# Recognition of an ArsR/SmtB transcription factor by an antibody Fv

The starting design is an antibody Fv set against a metalloregulator of the ArsR/SmtB transcription factor family from Hyphomicrobiales. All structures and binding outcomes here come from computation, and none has been measured in an experiment.

Target sequence: MQMIFEALSSPVRRKILAYVAHHEMNAGDIAARFDMSKPSISQHLQLLEHAGLVASEKRGKFVYYKQVPDTLASTLTGFVQDVCPIGGPIRRESAELARKAKAGEADKPAE

Starting design: VH: QVQLVETGGGLVQPGGSLRLSCEASEITFSNYPLTWVRQAPGKGLEWVSLIFPDGLARLSDSLKGRFTVSRDNSKNTMNLEMNSLRAGDTAVYYCARGISRSGAILDVWGQGTTVTVSS VL: AIQLTQSPSSLSASVGDRVTITCQATHDVEHDLNWYQQKPGKAPKLLIYDADDLHTGVPSRFSGSGFGTTFTFTISSLQPEDIATYFCHQYYYKDPIFGPGTKVEIK

Antibody residues carry the prefix H: or L: and are numbered sequentially along each chain, without an antibody numbering scheme. Residues with no prefix belong to the target.

The heavy chain covers a helix bearing Asp29, Ala32 and Arg33. H:Phe52 and H:Leu56 rest against its end, H:Asp54 pairs with Arg33, and CDR-H3 reaches His23, Met25 and Asp29. The light chain meets Lys38 with L:Glu30 and L:Asp32, and the loop residue Lys61 with L:Asp52 and L:Asp53. Both chains form salt bridges to Asp35, through H:Lys64 and L:Lys94.

Each round is compared with the parent sequence, the best design up to that point.

## Round 1: L:D52E

L:Asp52 in CDR-L2 forms a salt bridge with Lys61. With glutamate in its place, predicted affinity falls. The new side chain only grazes the lysine, although H:Arg58 gains a hydrogen bond to the Phe34 backbone. The charge is unchanged, so the extra methylene probably puts the carboxylate out of position.

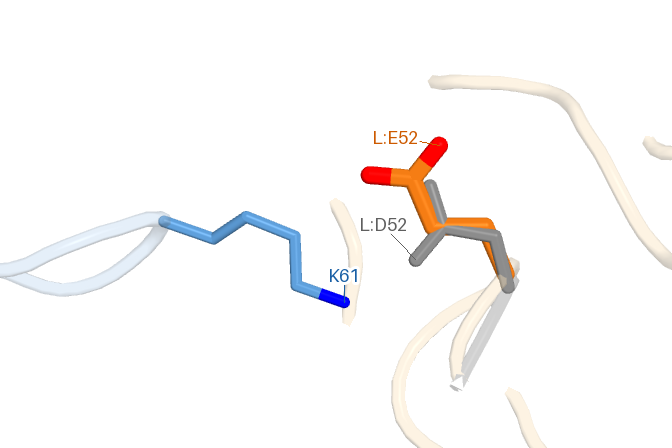
L:D52E beside Lys61, with the old side chain in gray, the new one in orange and target residues in blue. The close-ups each come from a single predicted structure, whose polar contacts are dashed; the text follows the consensus of the predictions, so the two can differ.

## Round 2: L:H31D

L:His31 in CDR-L1 lies against Lys61. Aspartate here is predicted to be severely damaging, and the complex can no longer be modelled reliably. A carboxylate near a lysine looks attractive, but this one replaces a ring and falls between L:Glu30 and L:Asp32, where it may crowd too much negative charge together.

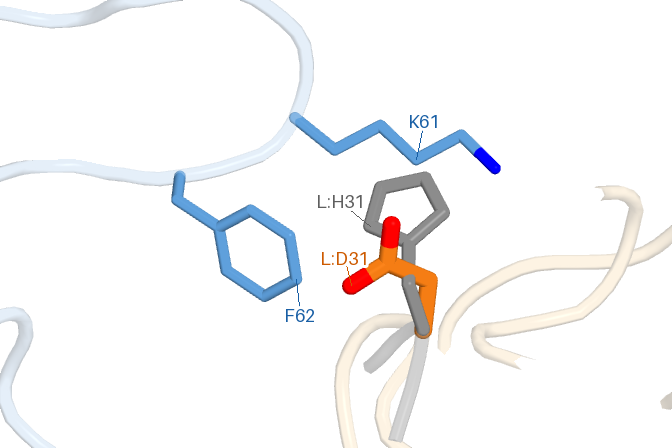
L:H31D with Lys61 and Phe62.

## Round 3: L:H31Y

The same histidine, in contact with Lys61, now becomes tyrosine. Predicted affinity rises, and the variant becomes the parent sequence. L:Tyr31 touches both Lys61 and the strand residue Phe62, suggesting that a larger ring better covers the lysine's aliphatic stem and the neighboring aromatic. Elsewhere, H:Arg58 gains contact with Phe34 and a hydrogen bond to the Arg33 backbone, while the H:Arg101 backbone also bonds to Arg33.

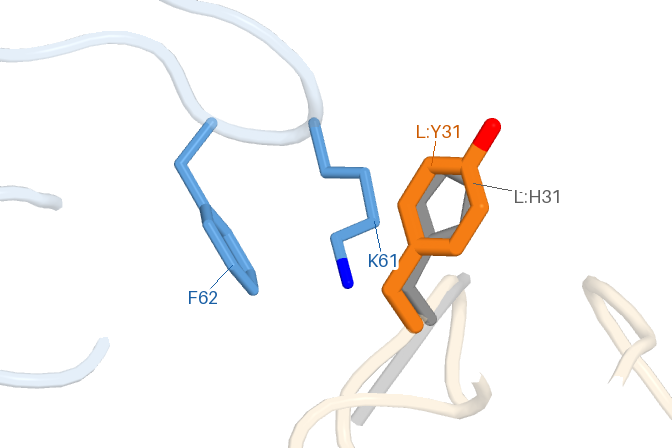
L:H31Y with Lys61 and Phe62.

## Round 4: H:R58L

H:Arg58 in CDR-H2 hydrogen-bonds to the Arg33 backbone and leans on Phe34. Leucine is predicted to be damaging. It merely brushes Ala32, and the backbone bond from H:Arg101 to Arg33 is lost, though H:Asp54 regains its salt bridge. Exposed carbonyls at a helix end likely suit a long hydrogen-bond donor, which leucine is not.

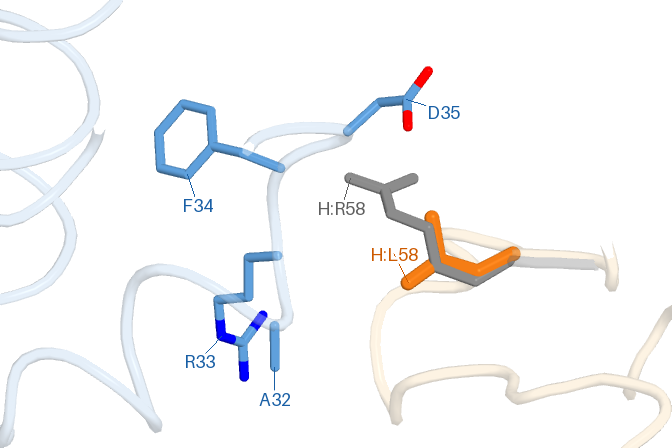
H:R58L near Ala32, Arg33, Phe34 and Asp35.

## Round 5: H:R58V + L:D32L

These mutations remove the arginine that meets Arg33 and Phe34, and the CDR-L1 aspartate paired with Lys38. Predicted affinity falls steeply, with no dependable placement of the antibody. Neither hydrophobic replacement can make its predecessor's polar bond, but their shares in the loss cannot be separated.

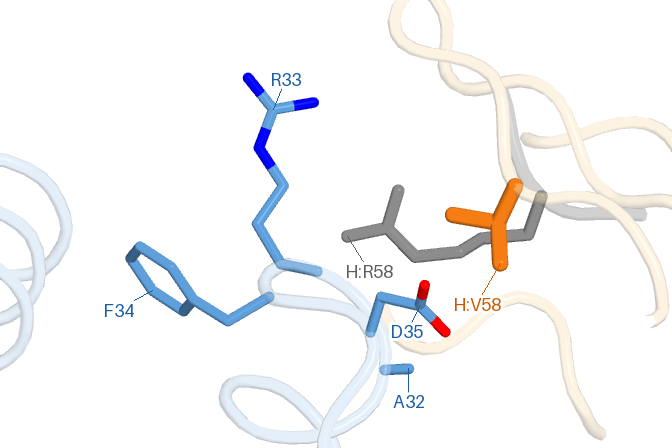
H:R58V near Ala32, Arg33, Phe34 and Asp35.

## Round 6: L:D32W + L:Y91H

L:Asp32 pairs with Lys38, while L:Tyr91 in CDR-L3 makes only glancing contact with Phe62. The double mutation is predicted to be damaging. L:Trp32 spreads across Asn26, Gly28, Lys38 and Phe62, and the L:His91 backbone bonds to Lys38. However, the lysine loses its salt bridges to both position 32 and L:Glu30, and the heavy-chain contacts shift. Broader contact apparently does not make up for the lost charge pairing, though neither mutation is tested alone.

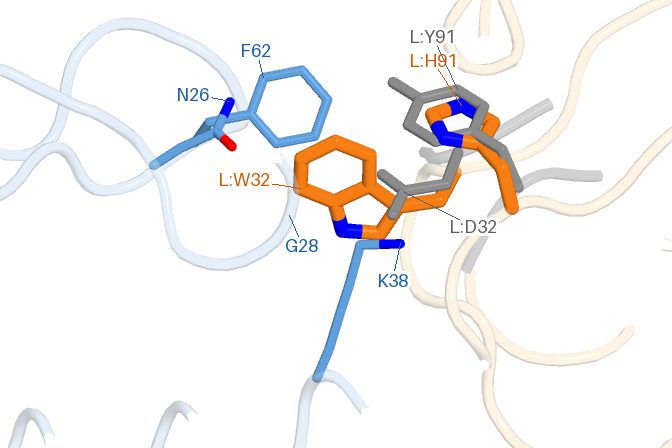
L:D32W + L:Y91H among Asn26, Gly28, Lys38 and Phe62.

## Round 7: H:F52V + H:R101T

H:Phe52 in CDR-H2 covers Ala32 and Arg33. H:Arg101 in CDR-H3 hydrogen-bonds to His23, touches Met25 and Asp29, and bonds to Arg33 through its backbone. Together the replacements are predicted to be highly damaging. Valine retains only Ala32, threonine scarcely reaches Asn26 and Asp29, and H:Arg58 loses its contacts with Arg33 and Phe34. Shortening both side chains probably leaves the helix poorly supported.

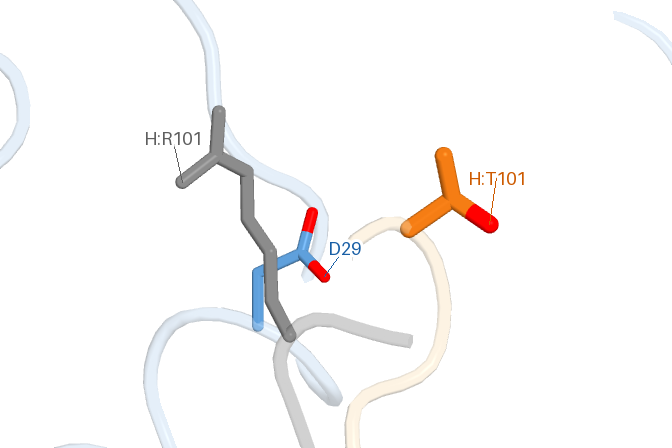
H:R101T near Asp29, with the old binder superimposed on the new pose.

## Round 8: H:F52W

Here H:Phe52, against Ala32 and Arg33, is enlarged to tryptophan. Predicted affinity falls sharply. The indole touches the same residues and H:Asp54 pairs with Arg33, but H:Arg58 leaves Phe34 and the H:Arg101 backbone bond disappears. The bulkier ring may disturb the fit of its neighbors.

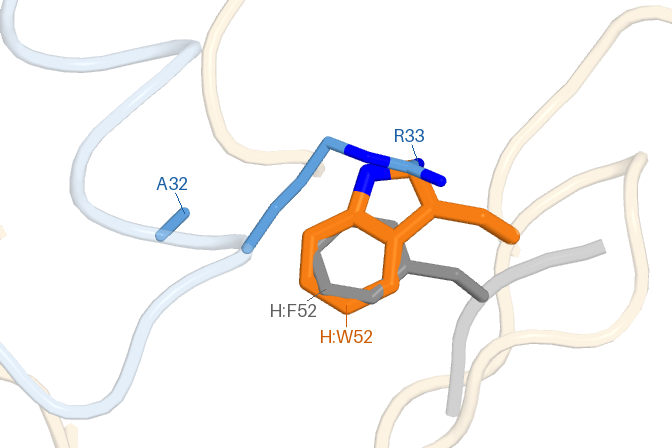
H:F52W against Ala32 and Arg33.

## Round 9: H:F52V + L:D52F

This pair replaces the ring over Ala32 and Arg33 and an aspartate bridged to Lys61. It is predicted to be severely damaging and yields no trustworthy model of the complex. Weakening both chains' hold at once is a plausible cause, but there are no contacts to confirm it.

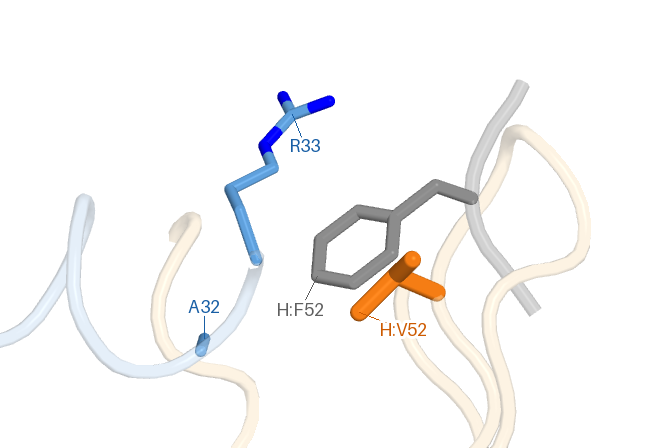
H:F52V near Ala32 and Arg33.

## Round 10: L:Y31N

L:Tyr31 lies against Lys61 and Phe62. Changing it to asparagine makes predicted affinity fall. The amide still touches both residues and even adds a hydrogen bond to the Lys61 backbone. Taken with histidine and aspartate, this suggests that a broad aromatic face matters more here than an extra polar interaction.

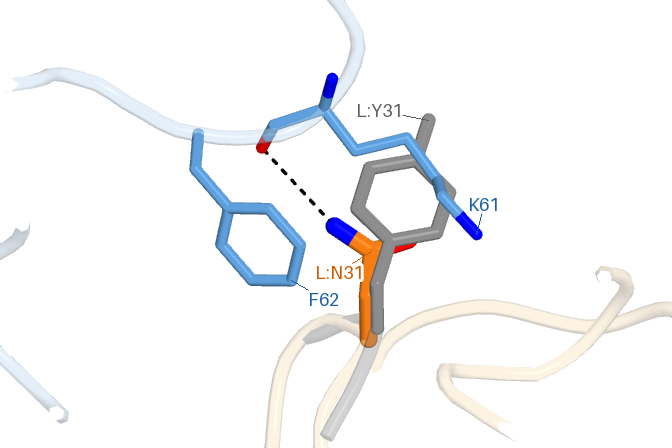
L:Y31N with Lys61 and Phe62.

## Round 11: L:Y92S

L:Tyr92 in CDR-L3 rests on Lys38 and Pro39. Serine is predicted to be advantageous and is carried into the parent sequence. Its backbone hydrogen-bonds to the Lys38 backbone, and the adjacent L:Tyr93 comes into contact with Ser37 and Pro39. Removing the ring likely lets the loop settle closer to the start of this helix.

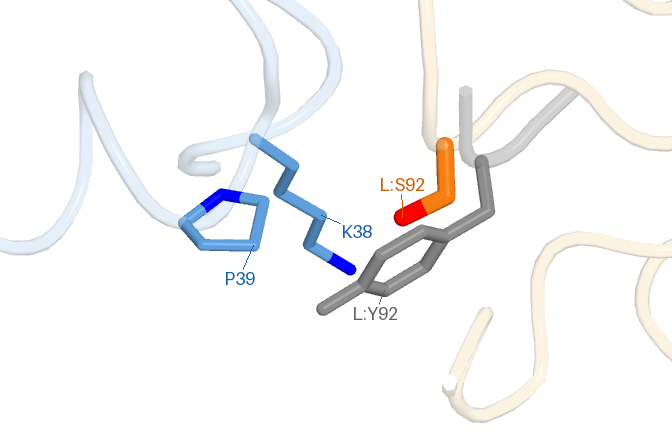
L:Y92S beside Lys38 and Pro39.

## Round 12: H:F52I

Isoleucine takes the place of H:Phe52, which spans Ala32 and Arg33. The mutation is predicted to be damaging. H:Ile52 keeps Arg33 but loses Ala32, and new contacts from H:Arg58 to Asp35 and from the L:Lys94 backbone to Ser37 do not compensate. Hydrophobicity alone seems insufficient, since the site appears to need a flat ring of phenylalanine's size.

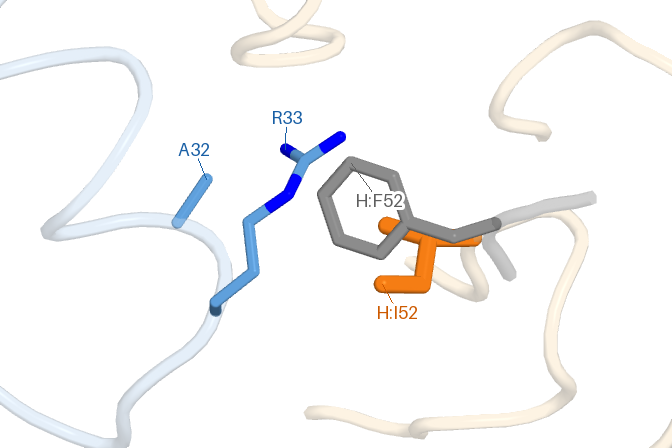
H:F52I near Ala32 and Arg33.

## Round 13: H:L56R

H:Leu56 in CDR-H2 sits against Arg33. On mutation to arginine, predicted affinity falls a long way. The new residue still touches Arg33 and hydrogen-bonds to Tyr19, but H:Arg58 trades its hold on Arg33 and Phe34 for contacts with Ala32 and Asp35. A positive charge so close to both Arg33 and H:Arg58 probably costs more than the new bond returns.

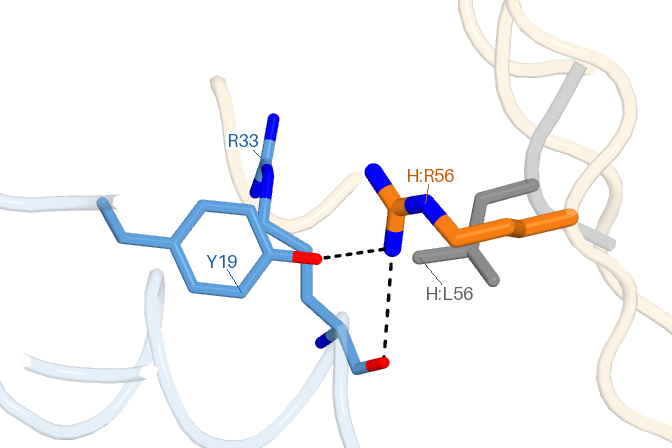
H:L56R with Tyr19 and Arg33.

## Round 14: L:D53W

L:Asp53 in CDR-L2 is another salt-bridge partner of Lys61. Tryptophan here is predicted to be damaging. The indole hardly meets the lysine, so a charge pair appears to be given up for little in return.

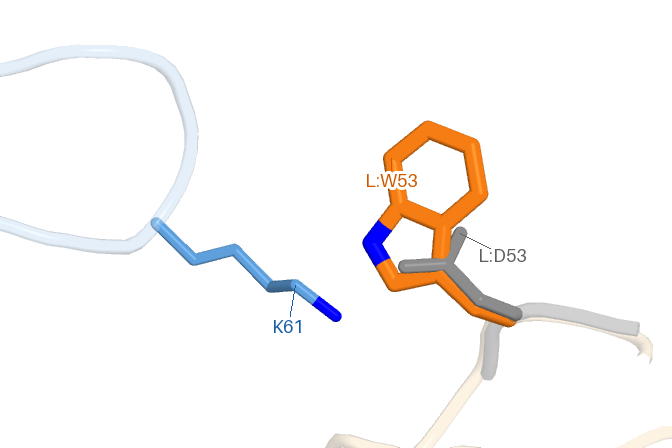
L:D53W beside Lys61.

## Round 15: H:R101L + L:Y93I

H:Arg101 touches His23, Met25 and Asp29 and bonds to Arg33 through its backbone, while L:Tyr93 lies over Ser37 and Pro39. Predicted affinity rises with the pair, and both mutations enter the parent sequence.

H:Leu101 gives up His23 and Met25 but keeps Asp29 and the backbone bond. L:Ile93 retains the tyrosine's partners, and the L:Lys94 backbone gains a bond to Ser37, although L:Asp95 comes near the like-charged Asp35. Compact aliphatic side chains may let both loops sit more snugly, but the gain cannot be assigned to either mutation.

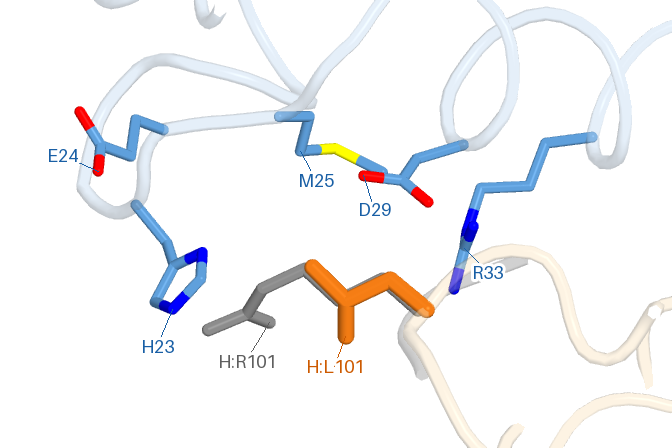
H:R101L near His23, Glu24, Met25, Asp29 and Arg33.

## Round 16: H:F52W + L:Y31H

H:Phe52 covers Ala32 and Arg33, and L:Tyr31 covers Lys61 and Phe62. Exchanging both rings is predicted to be very damaging. Each new ring keeps those partners, yet the bonds from H:Arg58 to the Phe34 backbone and from the H:Leu101 backbone to Arg33 are lost. New polar contacts from H:Asp54 and L:Lys94 do not offset this. Each residue has already proved less favorable in a single comparison, so both probably contribute.

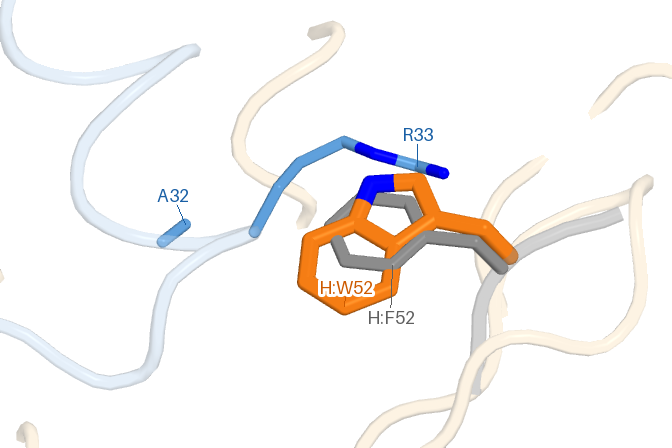
H:F52W against Ala32 and Arg33.

## Round 17: L:D53Y

L:Asp53, paired with Lys61, becomes tyrosine. Predicted affinity falls. Unlike tryptophan, this ring does lie against the lysine, but it cannot form a salt bridge. The two results suggest that this position calls for charge more than surface area.

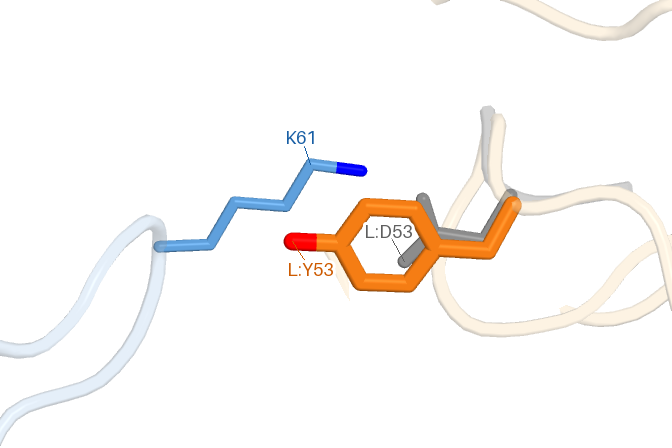
L:D53Y beside Lys61.

## Round 18: H:L101Y + L:D53N

H:Leu101 touches Asp29 and makes the backbone bond to Arg33, and L:Asp53 bridges to Lys61. With both replaced, predicted affinity falls steeply. H:Tyr101 preserves the leucine's contacts, but L:Asn53 only skims Lys61, and H:Arg58 loses its bond to the Phe34 backbone. Loss of the charge fits the other results at L:53, though the bulk of tyrosine may add to the cost.

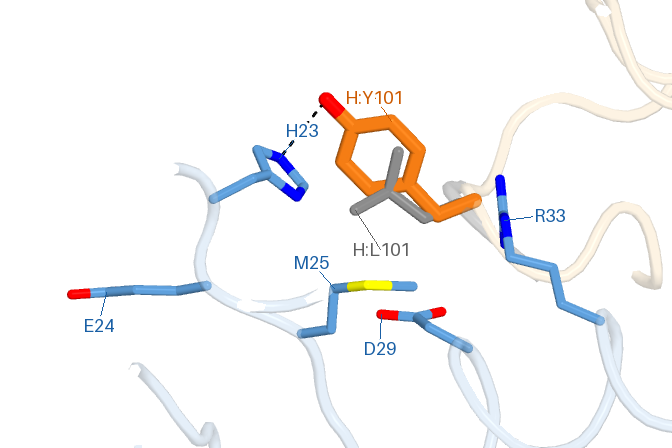
H:L101Y near His23, Glu24, Met25, Asp29 and Arg33.

## The resulting design

The best design is that of round 15, carrying H:R101L + L:H31Y + L:Y92S + L:Y93I. Its predicted affinity is far above that of the starting design, and its interface is modelled with confidence.

Final design: VH: QVQLVETGGGLVQPGGSLRLSCEASEITFSNYPLTWVRQAPGKGLEWVSLIFPDGLARLSDSLKGRFTVSRDNSKNTMNLEMNSLRAGDTAVYYCARGISLSGAILDVWGQGTTVTVSS VL: AIQLTQSPSSLSASVGDRVTITCQATHDVEYDLNWYQQKPGKAPKLLIYDADDLHTGVPSRFSGSGFGTTFTFTISSLQPEDIATYFCHQYSIKDPIFGPGTKVEIK

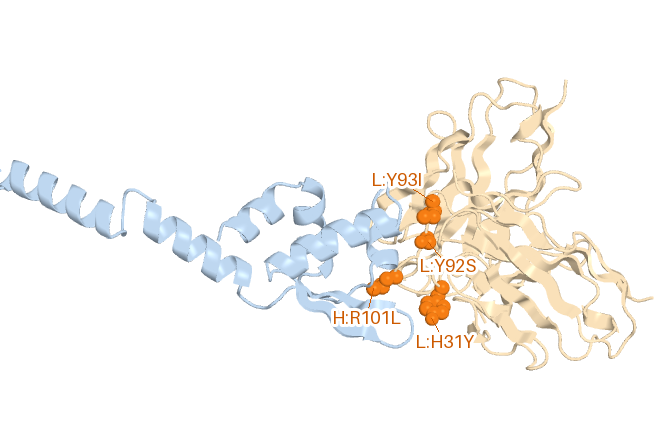
The whole final complex, with the target in pale blue, the binder in pale orange and the side chains that differ from the start as orange spheres.

## What this target wants from a binder

At Ala32, Arg33 and Phe34, the predictions favor a closely fitted CDR-H2: phenylalanine at H:52, an uncharged leucine at H:56, and arginine at H:58 to reach the target backbone. Leucine at H:101 is compatible with this fit and keeps the backbone bond to Arg33, although it is only tested alongside another mutation.

Around Lys61 and Phe62, they favor tyrosine at L:31 for its aromatic surface and aspartates at L:52 and L:53 for salt bridges. Lys38 appears to prefer its acidic partners at L:30 and L:32, on less direct evidence. Along Ser37 to Pro39, the favored CDR-L3 has a small residue at L:92 that allows backbone pairing, with a hydrophobic neighbor at L:93. H:Lys64 and L:Lys94 continue to pair with Asp35, but are never varied.

The changes to avoid, according to the predictions, are a larger or aliphatic side chain at H:52, positive charge at H:56, a short hydrophobic residue at H:58, a small polar or acidic residue at L:31, and lengthening L:Asp52 or neutralizing L:Asp53. An added hydrogen bond or a wider contact is seldom expected to help if it costs an existing salt bridge or a close fit.